Researcher: Which surface does the nanobody cover on this bacterial antibiotic biosynthesis monooxygenase?

Target sequence: MVIEYIRYRIDASRRDEFERAYAEGSRSLETSSHCLTYEVGRGVEDPESYIVRIEWDSVEGHEQGFRKSPEFGEFFAAVKPFFDDIQEMRHYEAIGPTVA

Starting nanobody: EVQLVESGGGLVQPGGSLRLSCAASGFKSRVGTIAWFRQAPGKEREGVSGISLDDGRTYYADSVKGRFTISSDNAKNTVYLQMNSLRPEDTAVYYCARIYEFNDDEPSPDEVVYWGKGTLVTVSS

The predicted pose of the binder on its target:
């Protein structure tokens, strides 16, 4: 299991559009057998800041499974307009107290 | 607006060399990934090479390994593809592209965020 964090900065004028895009994209994540869980947070101190946290079964499951699947095409189409607003997009290994 | 402009294509004899450039503009300050694709007549676009502008990791298709070298000049927002020992089967329109995310795998057209307009490379005896 690995965690992907995608950090965005979204201008306030696009907030509703961004949140709708991820509501739509989340259906694709829910369909994937490789996505274990996901969540999207809006910054409290800075509401233009967003973080997307996705748990994948493995890096291979994300990159070879989900990214090569039809549901990725739908996910990518939904969130593609915001690609240039990404500040960071990386996989992380969980360190305790995480259970397997 | 992000723009990708290729240059350096042309006609070259087998065994010759060309250097393609991909000038990027409108990038936000964050680092991304640029890949080169090519499309020969009657064929599908295929990934040729890619470079992560973040950490410098590179990919090469087996058909070009040892002959092509990808590099970047971040100060100029430009990615280069040095093509040596060119063969007639390298004839194609070459496209640079901004892609979703780099990994050690072949770049896929399905992950392209922005395409360049392409530059023609012809290798002919």
């Amino acid at each position: 299991m690995v965690i992907e964090y995608i950090r965005y900065r979204i201008d306030a004028s696009r907030r509703d559009e961004f949140e709708r895009a991820y509501a739509e994209g989340s259906r694709s994540l829910e369909t994937s057998s490789h996505c274990l869980t996901y969540e999207v947070g809006r910054g409290v101190e800075d509401p233009e800041s967003y973080i997307v946290r996705i748990e994948w079964d493995s890096v291979e499951g994300h990159e070879q499974g989900f990214r090569k699947s039809p549901e990725f095409g739908e996910f990518f189409a939904a969130v593609k307009p915001f690609f240039d607003d990404i500040q960071e997009m990386r996989h992380y290994e969980a360190i305790g107290p995480t259970v397997a | 607006e992000v723009q990708l402009v290729e240059s350096g294509g042309g006609l070259v004899q087998p065994g010759g060399s060309l250097r393609l450039s991909c000038a990027a503009s409108g990038f936000k300050s964050r680092v991304g990934t640029i890949a080169w694709f090519r499309q020969a007549p009657g064929k599908e676009r295929e990934g040729v090479s890619g470079i992560s502008l973040d950490d410098g990791r590179t990919y090469y298709a087996d058909s070009v390994k040892g002959r092509f070298t990808i590099s970047s000049d971040n100060a100029k927002n430009t990615v280069y593809l040095q093509m040596n020992s060119l063969r007639p089967e390298d004839t194609a329109v070459y496209y640079c592209a901004r892609i979703y995310e780099f990994n050690d795998d072949e770049p896929s057209p399905d992950e392209v965020v922005y395409w360049g307009k392409g530059t023609l490379v012809t290798v002919s005896s």

Modeller: A mostly helical face, where the target's Phe72, Phe76, Phe83 and neighbouring Met89 form a hydrophobic patch. Its Arg67, Lys68 and Arg90 supply positive charge, and Glu63, Asp84 and Asp85 negative charge. Numbering is sequential along each chain, without an antibody scheme. All structures and binding effects here are computed, and none is measured.

Researcher: What's the likely effect of Asp54Glu + Val113Glu in the binder?

Modeller: Likely a loss in binding. In the starting design, our baseline, CDR2's Asp54 pairs with the target's Arg90, and CDR3's Val113 rests on its Phe76 and Phe83. The variant has no reliable pose. A charge against those rings is plausibly costly, though lengthening residue 54 could also matter.

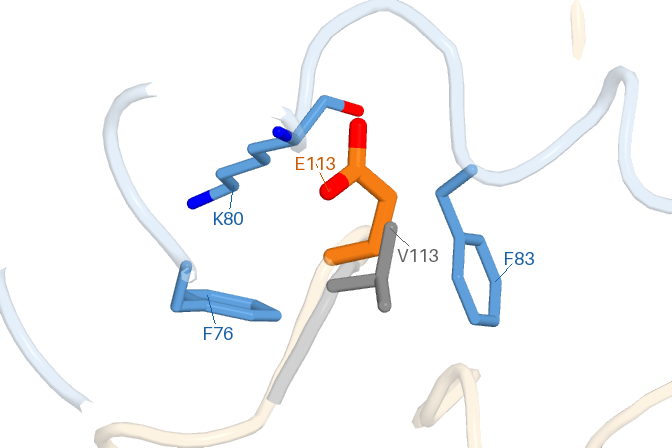
Val113Glu beside target Phe76, Lys80 and Phe83, with the old side chain gray, the new one orange and target residues blue. In every panel, a dashed line is a polar contact in that particular model; the discussion ignores those that don't recur across predictions.

Researcher: Does Lys28Arg improve binding, or is it a liability?

Modeller: Neither; it's predicted to be neutral. This CDR1 residue keeps its salt bridge to the target's Asp85 but stops packing against Asp84. Either positive side chain seems to suit this acidic edge.

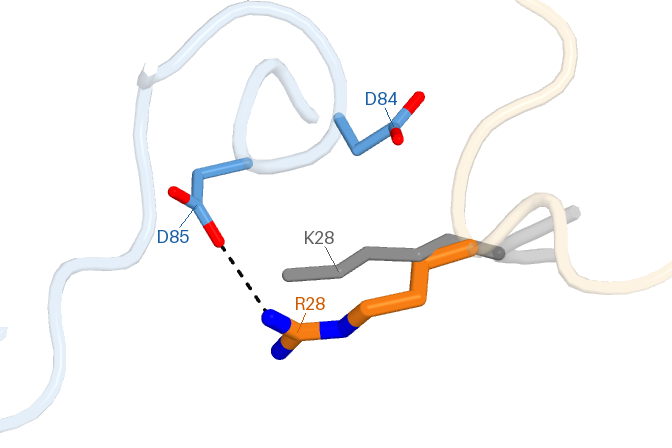
Lys28Arg with target Asp84 and Asp85.

Researcher: How's binding affected by Tyr100Phe + Asp110Gly?

Modeller: It isn't, really, in the prediction. In CDR3, Phe100 keeps tyrosine's contacts with the target's Phe76, Phe83 and Met89, while losing Arg67 and Phe72. Residue 110 only grazes target Phe76 either way. The hydroxyl appears dispensable.

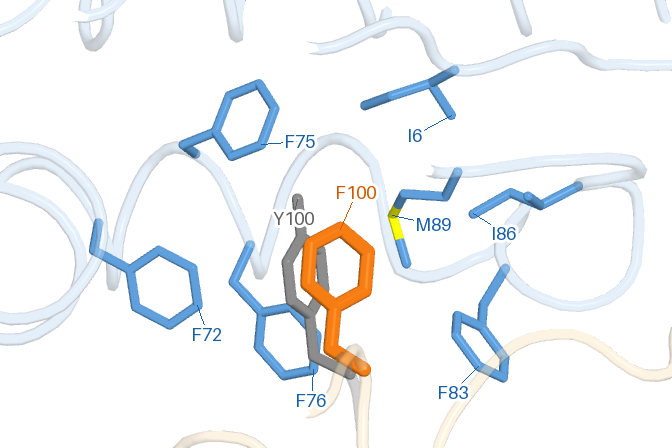
Tyr100Phe among target residues including Phe76, Phe83 and Met89.

Researcher: Does Val112Ile + Tyr114Gly make a better or worse binder?

Modeller: Neither; predicted binding stays comparable. Removing CDR3's Tyr114 sacrifices packing and a hydrogen bond with the target's Asp84. New backbone hydrogen bonds, from binder Ile112 to target Lys80 and binder Lys28 to Asp84, may compensate.

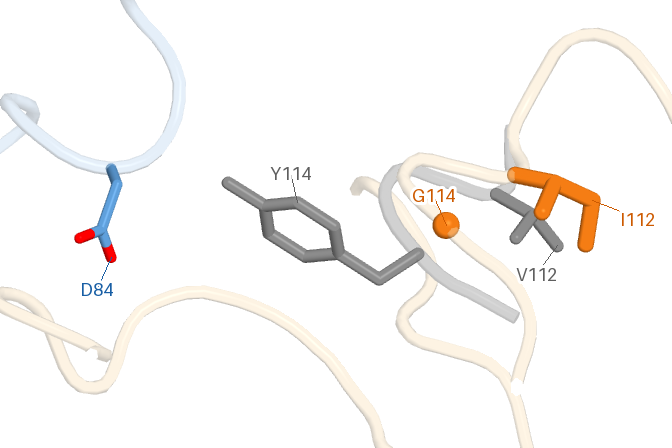
Val112Ile + Tyr114Gly with target Asp84.

Researcher: What's the likely effect of Lys28Arg + Asp105Lys?

Modeller: Likely no real change. Arg28 retains the contacts with target Asp84 and Asp85, but approaches the like-charged Arg14. Reversing the charge at CDR3 position 105 removes a salt bridge to target Lys68 and a hydrogen bond to Gln64, so those links look expendable here.

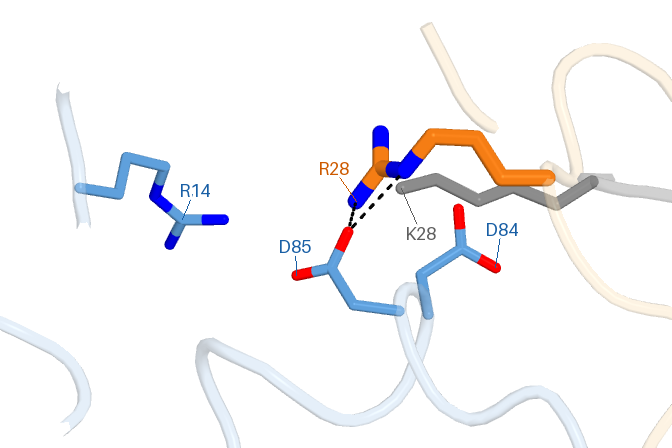
Lys28Arg with target Arg14, Asp84 and Asp85.

Researcher: Does Tyr100Trp + Phe102Ala improve binding, or is it a liability?

Modeller: It improves predicted binding and becomes the baseline. Trp100 keeps the target's Phe76, Phe83 and Met89, trading Arg67 and Phe72 for Val79 and Ile86. The larger ring probably fills the hydrophobic patch better. However, Phe102 has no stable contact and Ala102 just brushes target Glu63, so shedding unused bulk may contribute too.

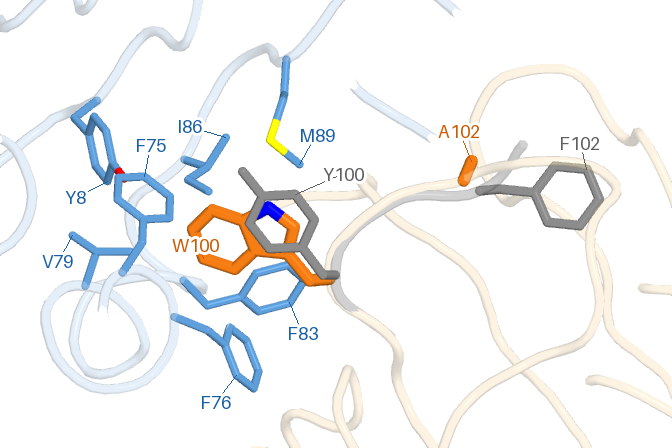
Tyr100Trp + Phe102Ala with target residues including Phe76, Val79, Phe83, Ile86 and Met89.

Researcher: How's binding affected by Glu111Gly + Val113Leu?

Modeller: Very negatively, by prediction, and no dependable pose emerges. In the baseline, CDR3's Glu111 lies against the target's Phe72, and Val113 against Phe76, Lys80 and Phe83. Glycine removes packing and may loosen the loop, while leucine may not fit valine's space. Either could be responsible.

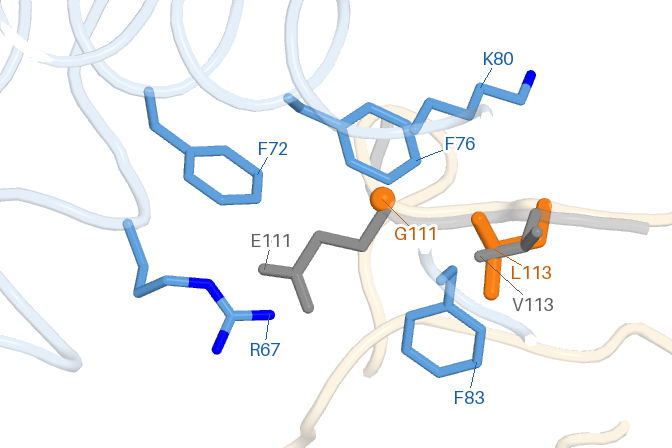
Glu111Gly + Val113Leu with target Arg67, Phe72, Phe76, Lys80 and Phe83.

Researcher: Does Ser29Met + Ala102Trp make a better or worse binder?

Modeller: A worse binder, as modelled. CDR1's Ser29 hydrogen-bonds to the backbone of target Ile86, whereas methionine finds no lasting contact. Trp102 merely skims target Glu63 and Arg67. Contacts gained elsewhere apparently don't offset losing that bond or adding the bulk.

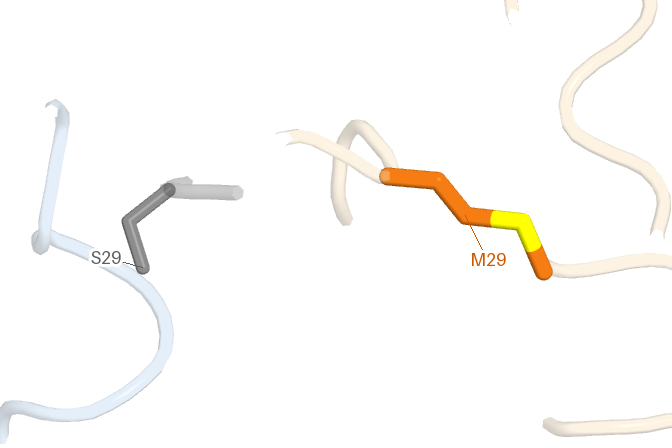
Ser29Met, with the old binder laid onto the new pose and no target residue close enough to draw.

Researcher: What's the likely effect of Val31Ala + Glu101Gly?

Modeller: Likely a gain in binding, and both substitutions enter the baseline. CDR3's Glu101 forms a salt bridge with target Arg67 but sits near the like-charged Glu4 and Glu63. Glycine gives up the bridge and removes that repulsion. CDR1's residue 31 keeps target Ile86 while losing Phe83 and Glu88. Meanwhile, binder Trp100 gains target Phe72, Phe75 and a backbone hydrogen bond to Arg67, suggesting that smaller neighbours let it settle.

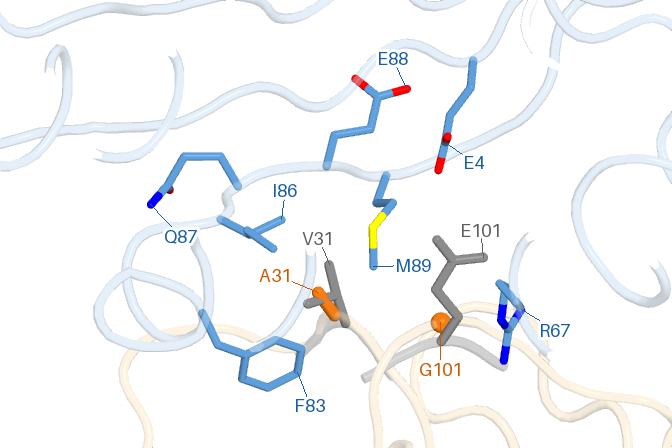
Val31Ala + Glu101Gly with target residues including Glu4, Arg67, Phe83 and Ile86.

Researcher: Does Asp105Asn + Glu111Tyr + Val112Thr improve binding, or is it a liability?

Modeller: It's a severe predicted liability, leaving no trustworthy pose. The baseline's Asp105 and Glu111 pair with target Lys68 and Arg67, and both charges disappear. Val112 only grazes target Phe76 and Lys80. Since an earlier trial tolerates lysine at 105, I suspect Glu111Tyr most, though it isn't isolated.

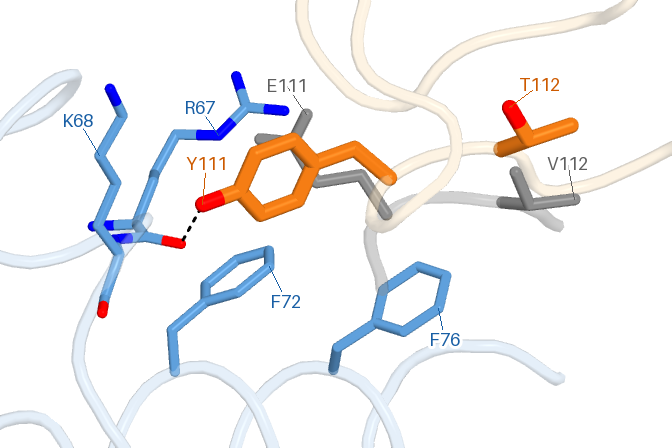
Glu111Tyr + Val112Thr with target Arg67, Lys68, Phe72 and Phe76.

Researcher: How's binding affected by Ile99Leu?

Modeller: Positively, in the prediction, so it joins the baseline. Both side chains at this CDR3 position hardly reach target Phe83, and binder Trp100 loses its backbone hydrogen bond to target Arg67. The contacts don't explain the gain.

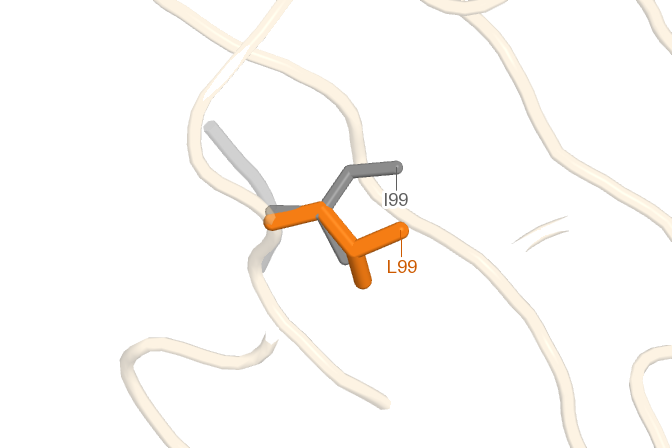
Ile99Leu, with no target residue close enough to draw.

Researcher: Does Arg57Thr + Asp110Ala make a better or worse binder?

Modeller: A worse one, according to the model. CDR2's Arg57 forms a salt bridge with target Glu63, which threonine cannot replace. Residue 110 remains marginal beside target Phe72 and Phe76, so the missing bridge is the likelier cause.

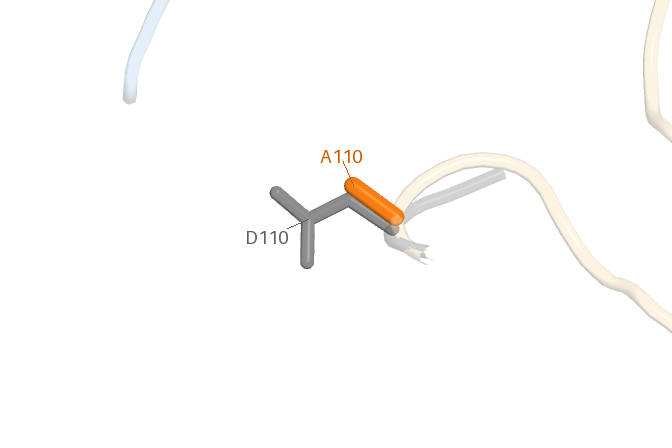
Asp110Ala, with no target residue close enough to draw.

Researcher: What's the likely effect of Ala31Pro + Asp54Ser + Trp100Phe?

Modeller: Likely a large loss in binding, with no credible pose. In the baseline, Ala31 touches target Phe83, Asp54 pairs with Arg90, and Trp100 spans the hydrophobic patch. Proline could distort CDR1, serine removes the charge, and phenylalanine offers less surface. Their shares can't be separated.

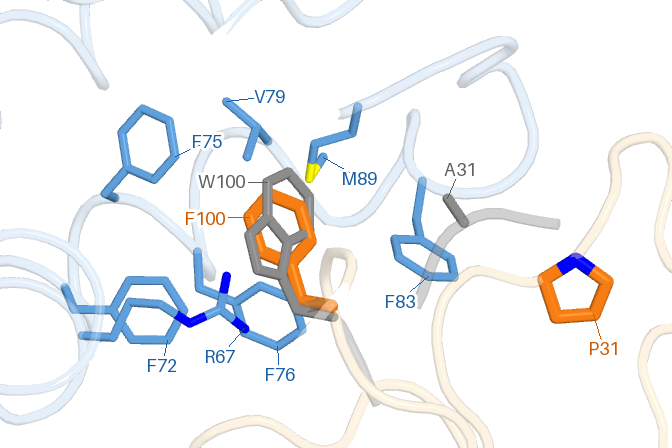
Ala31Pro + Trp100Phe with target residues including Phe72, Phe76, Phe83 and Met89.

Researcher: Does Lys28Arg + Asn103Ser + Pro109Glu improve binding, or is it a liability?

Modeller: It improves predicted binding, and all three carry forward. In this baseline Lys28 scarcely reaches target Asp84, whereas Arg28 packs against it and pairs with Asp85. In CDR3, Ser103 newly brushes target Arg67, and residue 109 has no steady contact either way. Lys28Arg alone is neutral in the starting design, so the gain may depend on context or on the other substitutions.

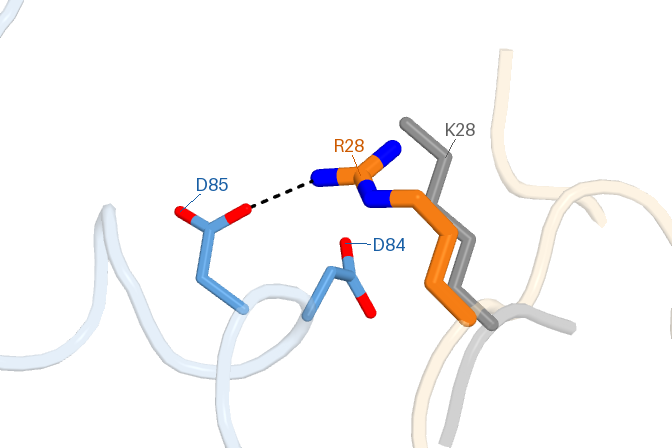
Lys28Arg with target Asp84 and Asp85.

Researcher: How's binding affected by Ser52Gly?

Modeller: No real effect is predicted, and the baseline stands. Neither residue at this CDR2 position engages the target consistently.

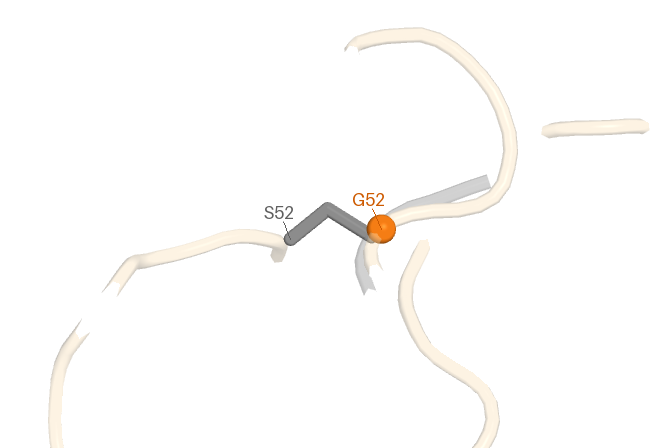
Ser52Gly, with no target residue close enough to draw.

Researcher: Does Gly101Ala + Tyr114Gly make a better or worse binder?

Modeller: A worse binder is predicted. Ala101 packs against target Arg67, but the backbone hydrogen bonds from binder residues 101 and 102 to that arginine vanish, as does binder Arg57's bridge to target Glu63. Gly114 again loses target Asp84. Since an earlier trial tolerates that loss, the added methyl at 101 may be what disturbs the loop.

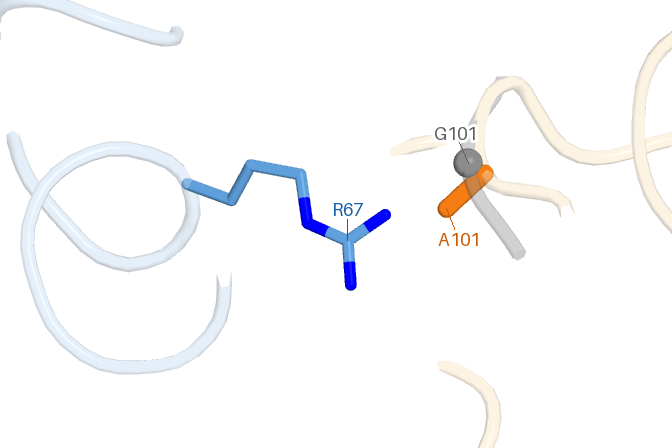
Gly101Ala with target Arg67.

Researcher: What's the likely effect of Val112Ile?

Modeller: Likely no real change, so valine stays. Both residues hydrogen-bond to target Lys80 through their backbone, which needs no extra side-chain carbon.

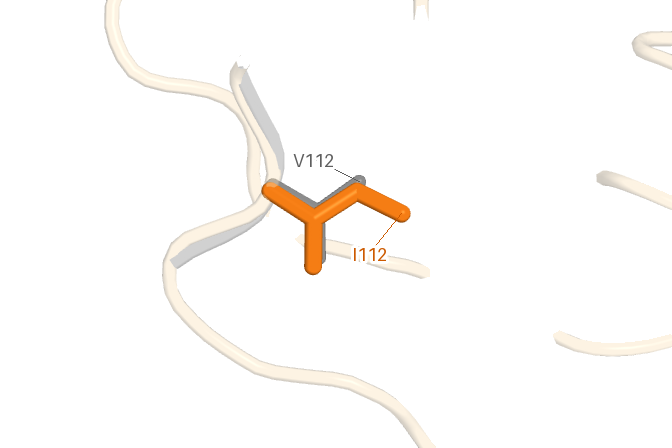
Val112Ile, with no target residue close enough to draw.

Researcher: Which design comes out best overall?

Modeller: The one carrying Lys28Arg + Val31Ala + Ile99Leu + Tyr100Trp + Glu101Gly + Phe102Ala + Asn103Ser + Pro109Glu. It is predicted to bind far better than the start, with a confidently modelled interface.

Final nanobody: EVQLVESGGGLVQPGGSLRLSCAASGFRSRAGTIAWFRQAPGKEREGVSGISLDDGRTYYADSVKGRFTISSDNAKNTVYLQMNSLRPEDTAVYYCARLWGASDDEPSEDEVVYWGKGTLVTVSS

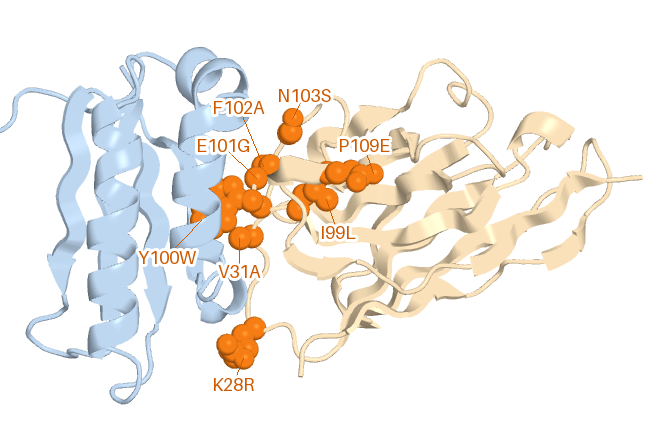
The whole final complex, with the target pale blue, the binder pale orange and side chains that differ from the start as orange spheres.

Researcher: What does this target want from a binder?

Modeller: The predictions favor a large aromatic, tryptophan, at binder position 100 on the hydrophobic patch, with Val113 against target Phe76 and Phe83. They favor small residues at 31, 101 and 102, the last two offering their backbone to target Arg67, and leucine at 99 for unclear reasons.

Around that core, they favor complementary charges: binder Arg28 with target Asp85, Asp54 with Arg90, Arg57 with Glu63, and Glu111 with Arg67. Binder Ser29 supplies a hydrogen bond to the target's Ile86 backbone, while positions 52 and 112 tolerate modest changes.

They argue against charge or extra bulk at 113, an acid at 101, a large ring at 102, and giving up the charges at 54, 57 or 111. Most of that evidence comes from combined substitutions, so each single-position preference remains an inference.